# Nanobody substitutions against a RelE/ParE family toxin

A helical glutamate, set among basic and aliphatic neighbors, marks the binding site on this target, a RelE/ParE family toxin from a type II toxin-antitoxin system. The binder was a 124-residue nanobody, numbered here sequentially along its chain. Nothing was tested at the bench: all structures and effects on binding were computed.

Target sequence: MYSLEVERSCEAVIRKRCKKNKVLREALEKKIKQVLVNPHAFKPLRAPLENTWRVHILGSFVLIYDIDEKRKVVRLLKFAHHDEAYD

Starting nanobody: QVQLQESGGGLVQTGGSLRLSCKASGRTLSTYLLAWSRQAPGKQREFVASIIWSGGTTYYSGSVKGRFTVSRDNAKETVYLQMNDLKPEDSAVYYCAAGKGLLEFLLGSDDVYWGRGTQVTVSS

Predicted structure:
Amino acid sequence: MYSLEVERSCEAVIRKRCKKNKVLREALEKKIKQVLVNPHAFKPLRAPLENTWRVHILGSFVLIYDIDEKRKVVRLLKFAHHDEAYD
Amino acid sequence: QVQLQESGGGLVQTGGSLRLSCKASGRTLSTYLLAWSRQAPGKQREFVASIIWSGGTTYYSGSVKGRFTVSRDNAKETVYLQMNDLKPEDSAVYYCAAGKGLLEFLLGSDDVYWGRGTQVTVSS
């Protein structure tokens, strides 16, 4: 099982979007746990986001992370609505 | 309700070890994750480690993986944080917490029970 790190900007978005949205919060929680068990099971991204992975949350949100294999750490990089995720 | 009481904080040299304890009591503890978070002066509180009370599954912050170990003793209703290879950046007030999921600790105190905290100071 991998350890978790969260980029500060990603944490801020998670806090903003999930504080009053329990359905989104619970869906994100489940997906983070799945990622920590097997982070390579999800879709890798291409350039310019090489070495990152994505997972969908409730169809309308995307969680983007990278993997530090040396430390066995998943780093959550971005949580965003699908329309904004790849800016 | 859940009640939490930390102990074991103190002053330790760089490279040293310290074990924190959190006595947890209340109805339905088996439905909670117990966690350690920490807050250094001028910084936001950050997640350190957690353990699911019933199953014993653990989660760690990447900043402490390999150095810190969370464990539980259900008979004593106690969660431990074994901290090894301590560094000055580990200096903080360490809080025991109880919540229903990992995100509850990240998001703060809305649905989380917090202890009073115990100071850990790592000298160079």

In the starting model, the nanobody's CDR3 lay against the target's helices, hydrogen bonding through its backbone to that glutamate, E29, and to R15. CDR2 and the adjoining framework met the target's N-terminal residues and first strand. Each design substituted nanobody residues in the reference, meaning the leading design at the time, initially the starting nanobody.

## T57Y and L103G

Predicted affinity decreased sharply with T57Y in CDR2 and L103G in CDR3. T57 had rested on target M1, and L103 had nestled among target R25, L28, E29 and I32. The variant could not be placed reliably. Glycine removes that entire hydrophobic side chain, a plausible cause, although the bulkier tyrosine may have contributed.

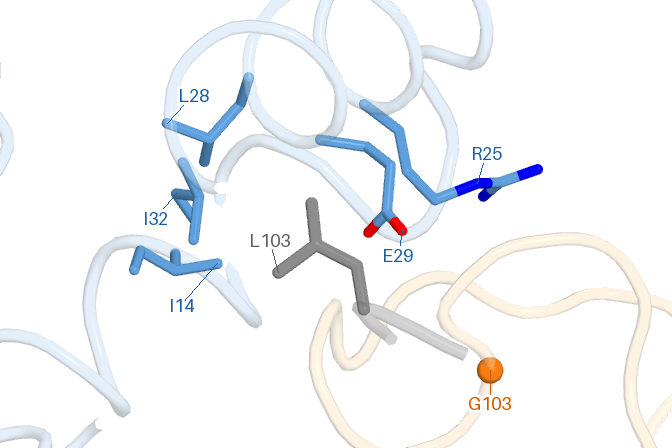
L103G, overlaid on the earlier design's pose, near target I14, R25, L28, E29 and I32, with the old side chain gray, the new residue orange and the target blue. Here and below, any dashes link polar atoms that lie close in one sampled model; the description keeps to bonds found in a majority of the models.

## G101S

On its own, G101S in CDR3 was predicted to destabilize the complex greatly. G101 had only grazed target E29, and the serine variant had no dependable binding mode. So marginal a contact did not explain the loss; the conformation of this particular loop sequence may have been disturbed.

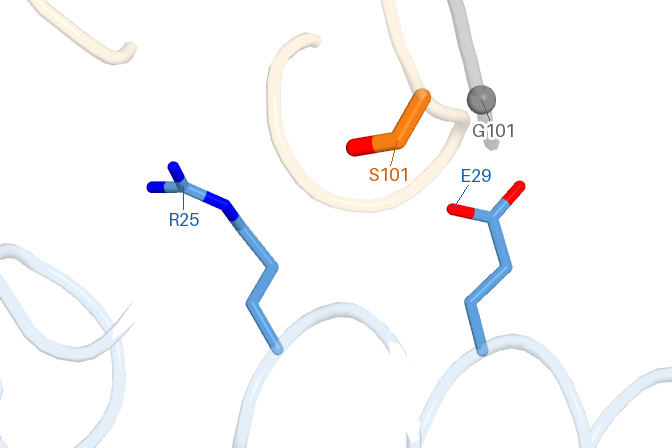
G101S beside target R25 and E29.

## G101N, L103A and E104D

The CDR3 combination G101N, L103A and E104D was computed to be highly unfavorable. Its placement was uncertain. Alanine offered little to the target surface around L28 and I32, the shorter aspartate might not have kept E104's salt bridge to target R25, and asparagine replaced the glycine near target E29. Any of these could have been responsible.

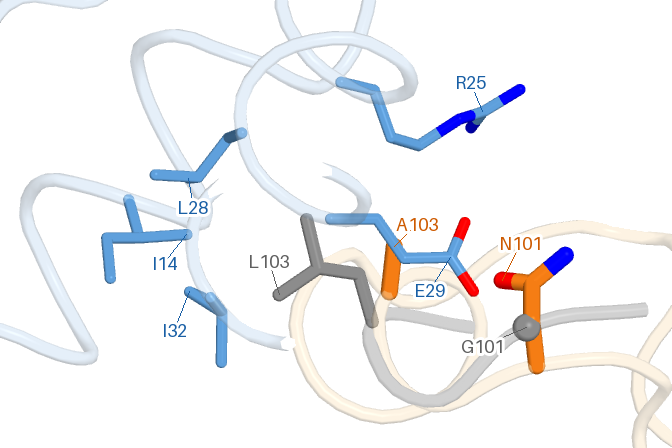
L103A and G101N with target I14, R25, L28, E29 and I32.

## G101Y, L102P and L106T

For G101Y, L102P and L106T, all in CDR3, the predicted effect was strongly negative. L102 had made a backbone hydrogen bond to target E29, while L106 had leaned on target E11 and bonded through its backbone to R15. No trustworthy complex emerged. Proline has no amide hydrogen to offer a carboxylate and threonine supplies less nonpolar surface, but neither effect was separable from the tyrosine's.

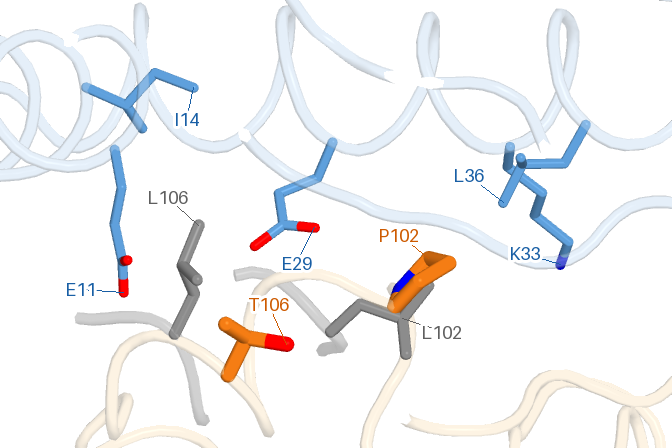
L102P and L106T with target E11, I14, E29, K33 and L36.

## L102H, G108D and D110Q

With L102H, G108D and D110Q in CDR3, predicted affinity decreased. Of the original residues, only L102 had engaged the target consistently, at E29. The variant's position was unresolved, leaving open whether the more polar histidine or the relocated negative charge was at fault.

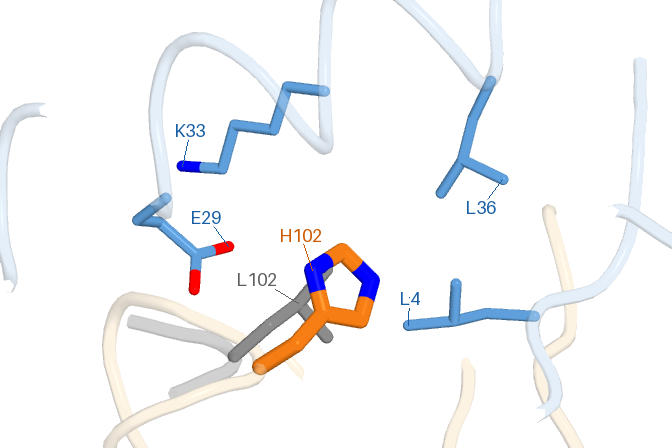
L102H near target L4, E29, K33 and L36.

## Y59V, L102I and L103I

Y59V in CDR2, with L102I and L103I in CDR3, was predicted to stabilize the complex, and this design became the reference. The nanobody shifted on the target. V59 met target L4, whereas the tyrosine had lain against M1 and L36. Both isoleucines kept their backbone bonds to target E29, and I102 also nestled against it. I103 retained target R25 and L28, giving up I32 for I14 and C18. Beta-branched side chains may have suited the loop's shape, though the three substitutions shared the credit.

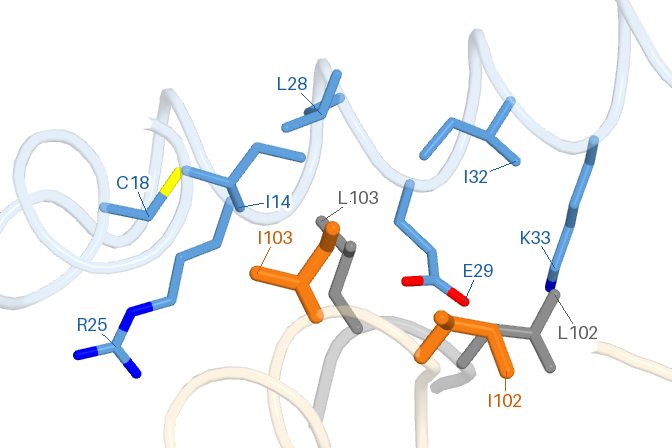
L103I and L102I among target I14, C18, R25, L28, E29, I32 and K33.

## T58V and G101P

T58V in CDR2 and G101P in CDR3 were computed to be very unfavorable. In the reference, T58 hydrogen bonded to target S3 and paired its backbone with L4. Valine has threonine's shape but lacks its hydroxyl, while proline would constrain the loop beside target E29. Without a credible model of the complex, both remained suspects.

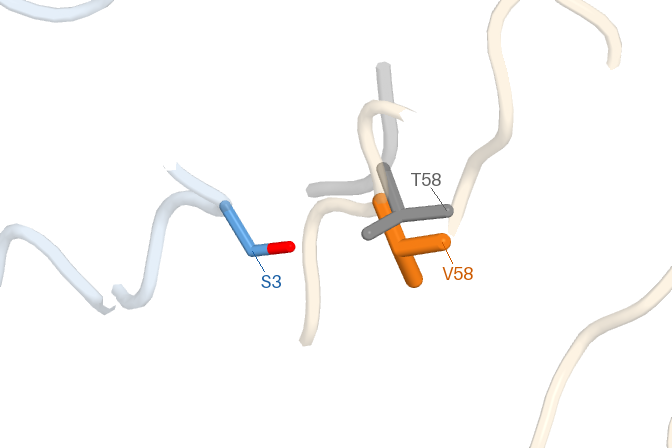
T58V next to target S3.

## I102Q, E104Q and L107D

Predicted affinity fell steeply with the CDR3 substitutions I102Q, E104Q and L107D. Q102 preserved the contacts with target E29, and Q104 removed a negative charge near it while only brushing R25. L107 had lain across target R15, C18 and R25, but aspartate scarcely reached R15. Nanobody T57 also lost target M1. This basic patch probably needed a side chain long enough to cover its nonpolar parts, more than it needed an opposite charge.

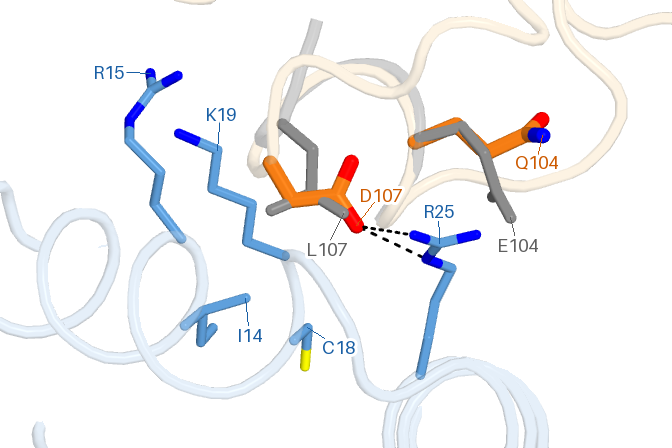
L107D and E104Q facing target I14, R15, C18, K19 and R25.

## T57V and L106F

The predicted effect of T57V in CDR2 and L106F in CDR3 was positive, and both were carried forward. V57 stayed on target M1, a reasonable partner for a nonpolar side chain. F106 kept target E11 and I14, extended to V6 and made a backbone bond to R15, so its ring plausibly filled the space between strand and helix.

Nanobody E104 no longer sat near target E29. In the framework, Q44 reached target R15 and E46 reached R8, although R38 also brought a positive charge near R8.

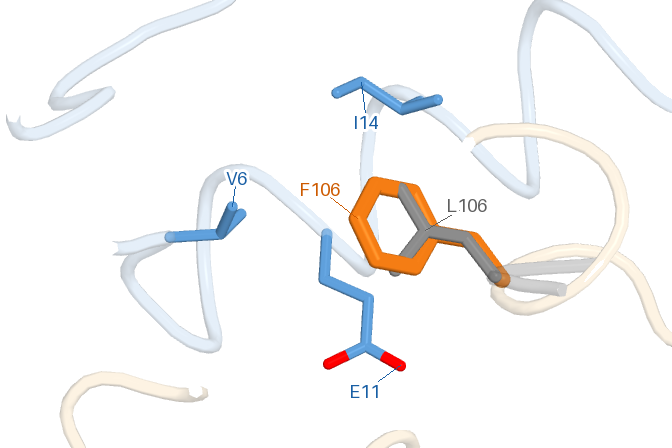
L106F with target V6, E11 and I14.

## L107Y

Predicted affinity was essentially unchanged by L107Y in CDR3, so the reference stood. Tyrosine kept leucine's contacts with target R15, K19 and R25 and added a hydrogen bond to R25. It lost target C18, however, and nanobody I103 lost R25. The gains and losses apparently balanced.

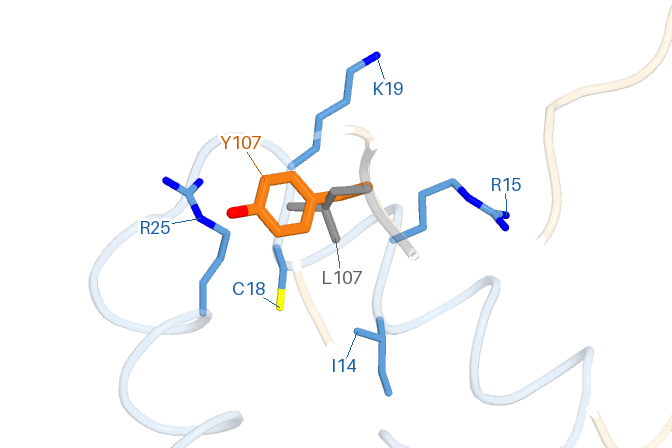
L107Y against target I14, R15, C18, K19 and R25.

## I52F, G101S and L107Y

I52F in CDR2, together with G101S and L107Y in CDR3, was computed to be favorable and gave the next reference. F52 reached target M1, which isoleucine had not consistently touched. S101 settled against target E29, and Y107 hydrogen bonded to R25 while retaining R15, C18 and K19. Nanobody I102 met target L4, and framework R45 made a backbone bond to R15.

Since L107Y alone had been neutral, the gain probably involved the other substitutions or their combination. Serine's earlier cost at 101 seemed to depend on the surrounding sequence.

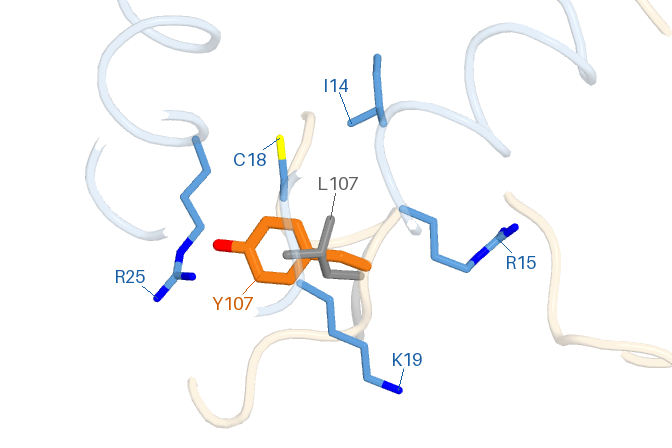
L107Y alongside target I14, R15, C18, K19 and R25.

## F52R, V59Y and I103S

F52R and V59Y in CDR2, with I103S in CDR3, were predicted to destabilize the complex severely. The replaced side chains had covered target M1, L4 and the patch around I14 and L28, respectively, and the variant found no convincing position. Like glycine and alanine, serine was probably too small at 103, but the new charge and the restored tyrosine confounded that reading.

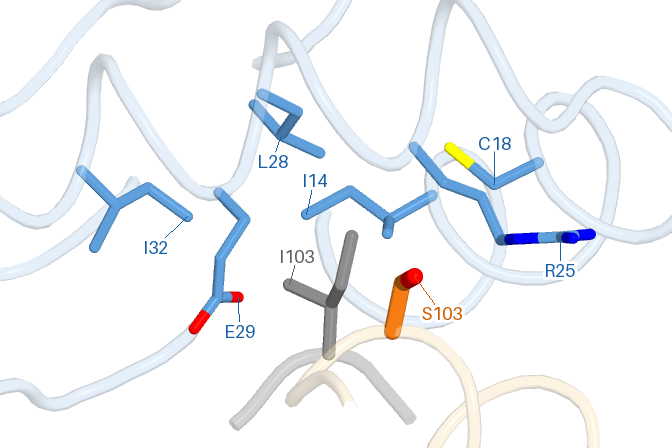
I103S with target I14, C18, R25, L28, E29 and I32.

## I103L, F106Y and Y107R

A large decrease in predicted affinity followed I103L, F106Y and Y107R in CDR3. The binding geometry was uncertain. Arginine would have faced the target's positive R15, K19 and R25, and the new hydroxyl at 106 would have entered a ring site bordered by target V6 and I14. Either could have hurt, as could the return to leucine.

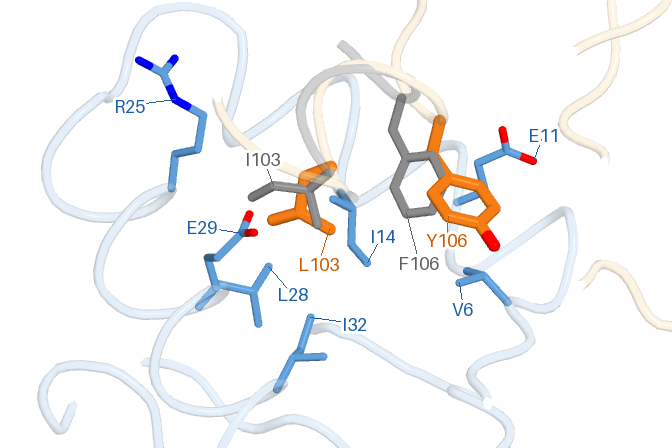
I103L and F106Y with target V6, E11, I14, R25, L28, E29 and I32.

## S101G, I102L and I103L

Restoring the original CDR3 residues through S101G, I102L and I103L had a negative predicted effect. G101 made only glancing contact with target E29, and L102 exchanged contact with target L4 for a backbone bond to E29. L103 kept the same partners as isoleucine, while framework R45 lost its bond to target R15. These modest differences hinted at a subtler change in fit.

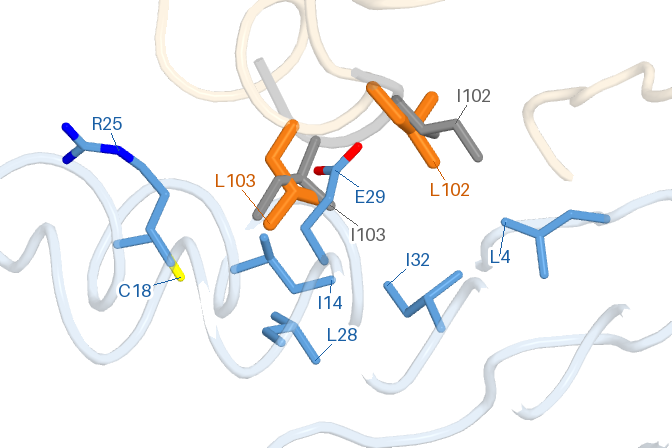
I103L and I102L near target L4, I14, C18, R25, L28, E29 and I32.

## V112I

Predicted affinity increased with V112I in CDR3, which joined the reference. Neither valine nor isoleucine made lasting contact with the target, so the effect was presumably indirect, perhaps through the seating of the loop. Framework S61 and G62 gained hydrogen bonds to target E11, and I102 regained close contact with E29. Framework Q44 and R45 lost their bonds to target R15, while R38 no longer approached the similarly charged R8.

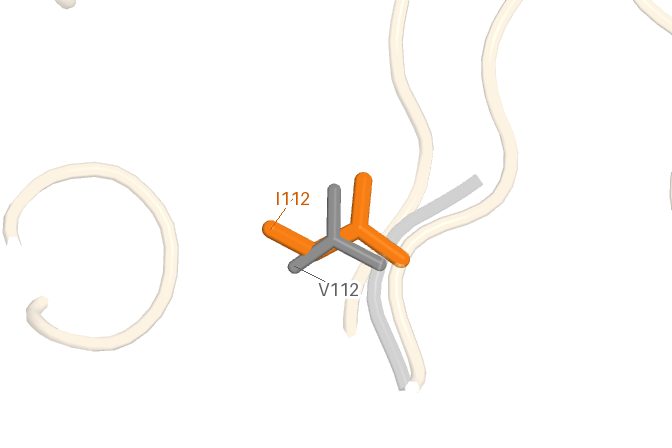
V112I, with no target residue near enough to be drawn.

## I102L, I103L and F106Y

The CDR3 set I102L, I103L and F106Y was computed to be strongly unfavorable. L102 kept only its backbone bond to target E29, and L103 lost its own, while S101 traded close contact with E29 for a hydrogen bond. Y106 retained target E11 and I14 but no longer reached V6. The loss exceeded that of the earlier return to leucines, casting suspicion on the hydroxyl at 106, although the backgrounds differed.

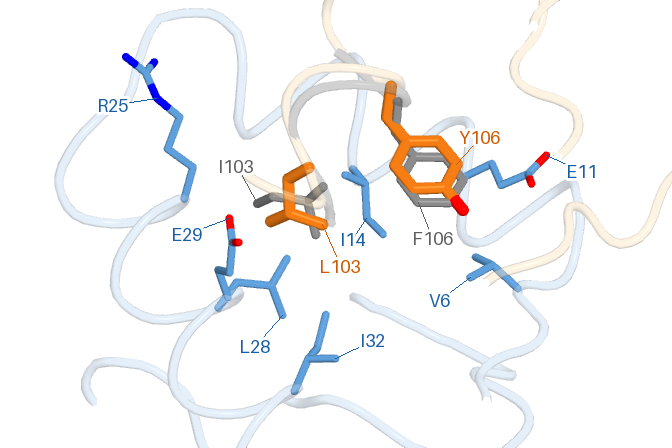
I103L and F106Y amid target V6, E11, I14, R25, L28, E29 and I32.

## S101G

Alone, S101G in CDR3 was computed to be about neutral, and the reference kept serine. Contact with target E29 became marginal at little apparent cost. This suggested that the earlier triple reversion had suffered mainly from its leucines at 102 and 103.

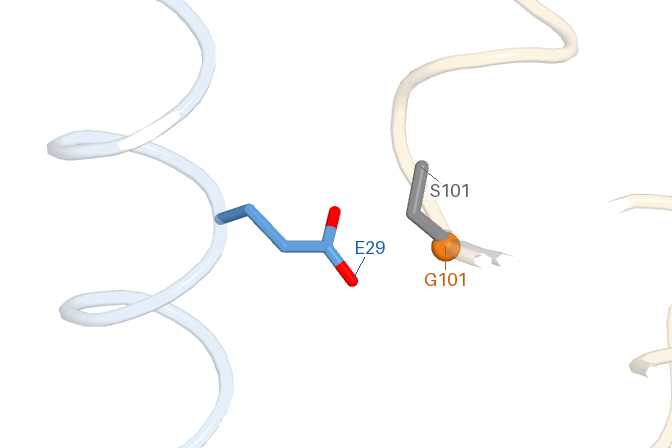
S101G beside target E29.

## V57L, T58D and Y107L

V57L and T58D in CDR2, with Y107L in CDR3, had a strongly negative predicted effect. L57 left target M1 for L36. D58 still paired with target L4 but lost the bonds to S3. L107 kept target C18, K19 and R25 and added R15, without the hydrogen bond to R25.

Nanobody G62 lost its bond to target E11, and I102 loosened against E29. Framework Y60 gained target E5, and R38 again approached R8. Leucine and tyrosine had earlier been comparable at 107, so the CDR2 substitutions were the likelier cause.

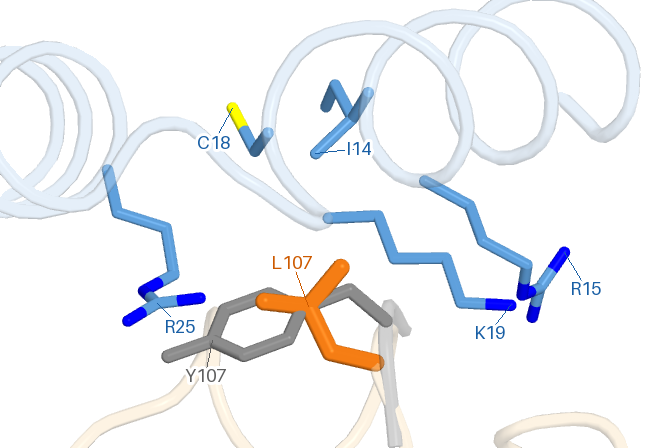
Y107L with target I14, R15, C18, K19 and R25.

## The final design and what the target favors

The best design was the reference established by V112I, which also carried I52F, T57V, Y59V, G101S, L102I, L103I, L106F and L107Y. Its predicted affinity was far higher than the starting nanobody's, and its interface was modelled with confidence.

Final nanobody: QVQLQESGGGLVQTGGSLRLSCKASGRTLSTYLLAWSRQAPGKQREFVASIFWSGGVTVYSGSVKGRFTVSRDNAKETVYLQMNDLKPEDSAVYYCAAGKSIIEFFYGSDDIYWGRGTQVTVSS

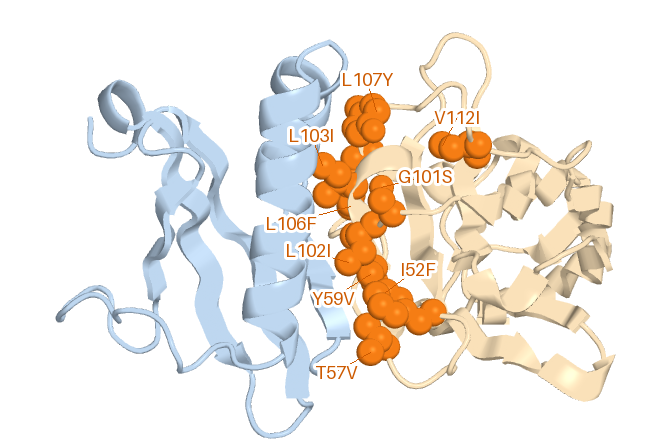
The whole final complex, with the target pale blue, the nanobody pale orange and side chains that differ from the start as orange spheres.

Along the target's first strand, the predictions favored backbone pairing from nanobody T58, Y60 and G62 to target L4 and V6. They also favored threonine at 58 for target S3, and compact valines at 57 and 59 for M1 and L4. Framework S61 and G62 bonded to target E11, and E46 formed a salt bridge with R8. Nanobody K65 near target R75 remained a possible, untested repulsion.

On the helices, the predictions favored isoleucines at 102 and 103 with backbone bonds to target E29, phenylalanine at 106 against V6, E11 and I14, and tyrosine or leucine at 107 across C18, K19 and R25. Isoleucine at 112 helped from outside the interface, and the mature loop accepted serine or glycine at 101.

Designs fared poorly in the predictions when they carried a small residue at 103, proline at 101 or 102, a hydroxyl at 106, either charge at 107, or a replacement for T58. Each of those substitutions came with others, so the case against any one of them remained an inference.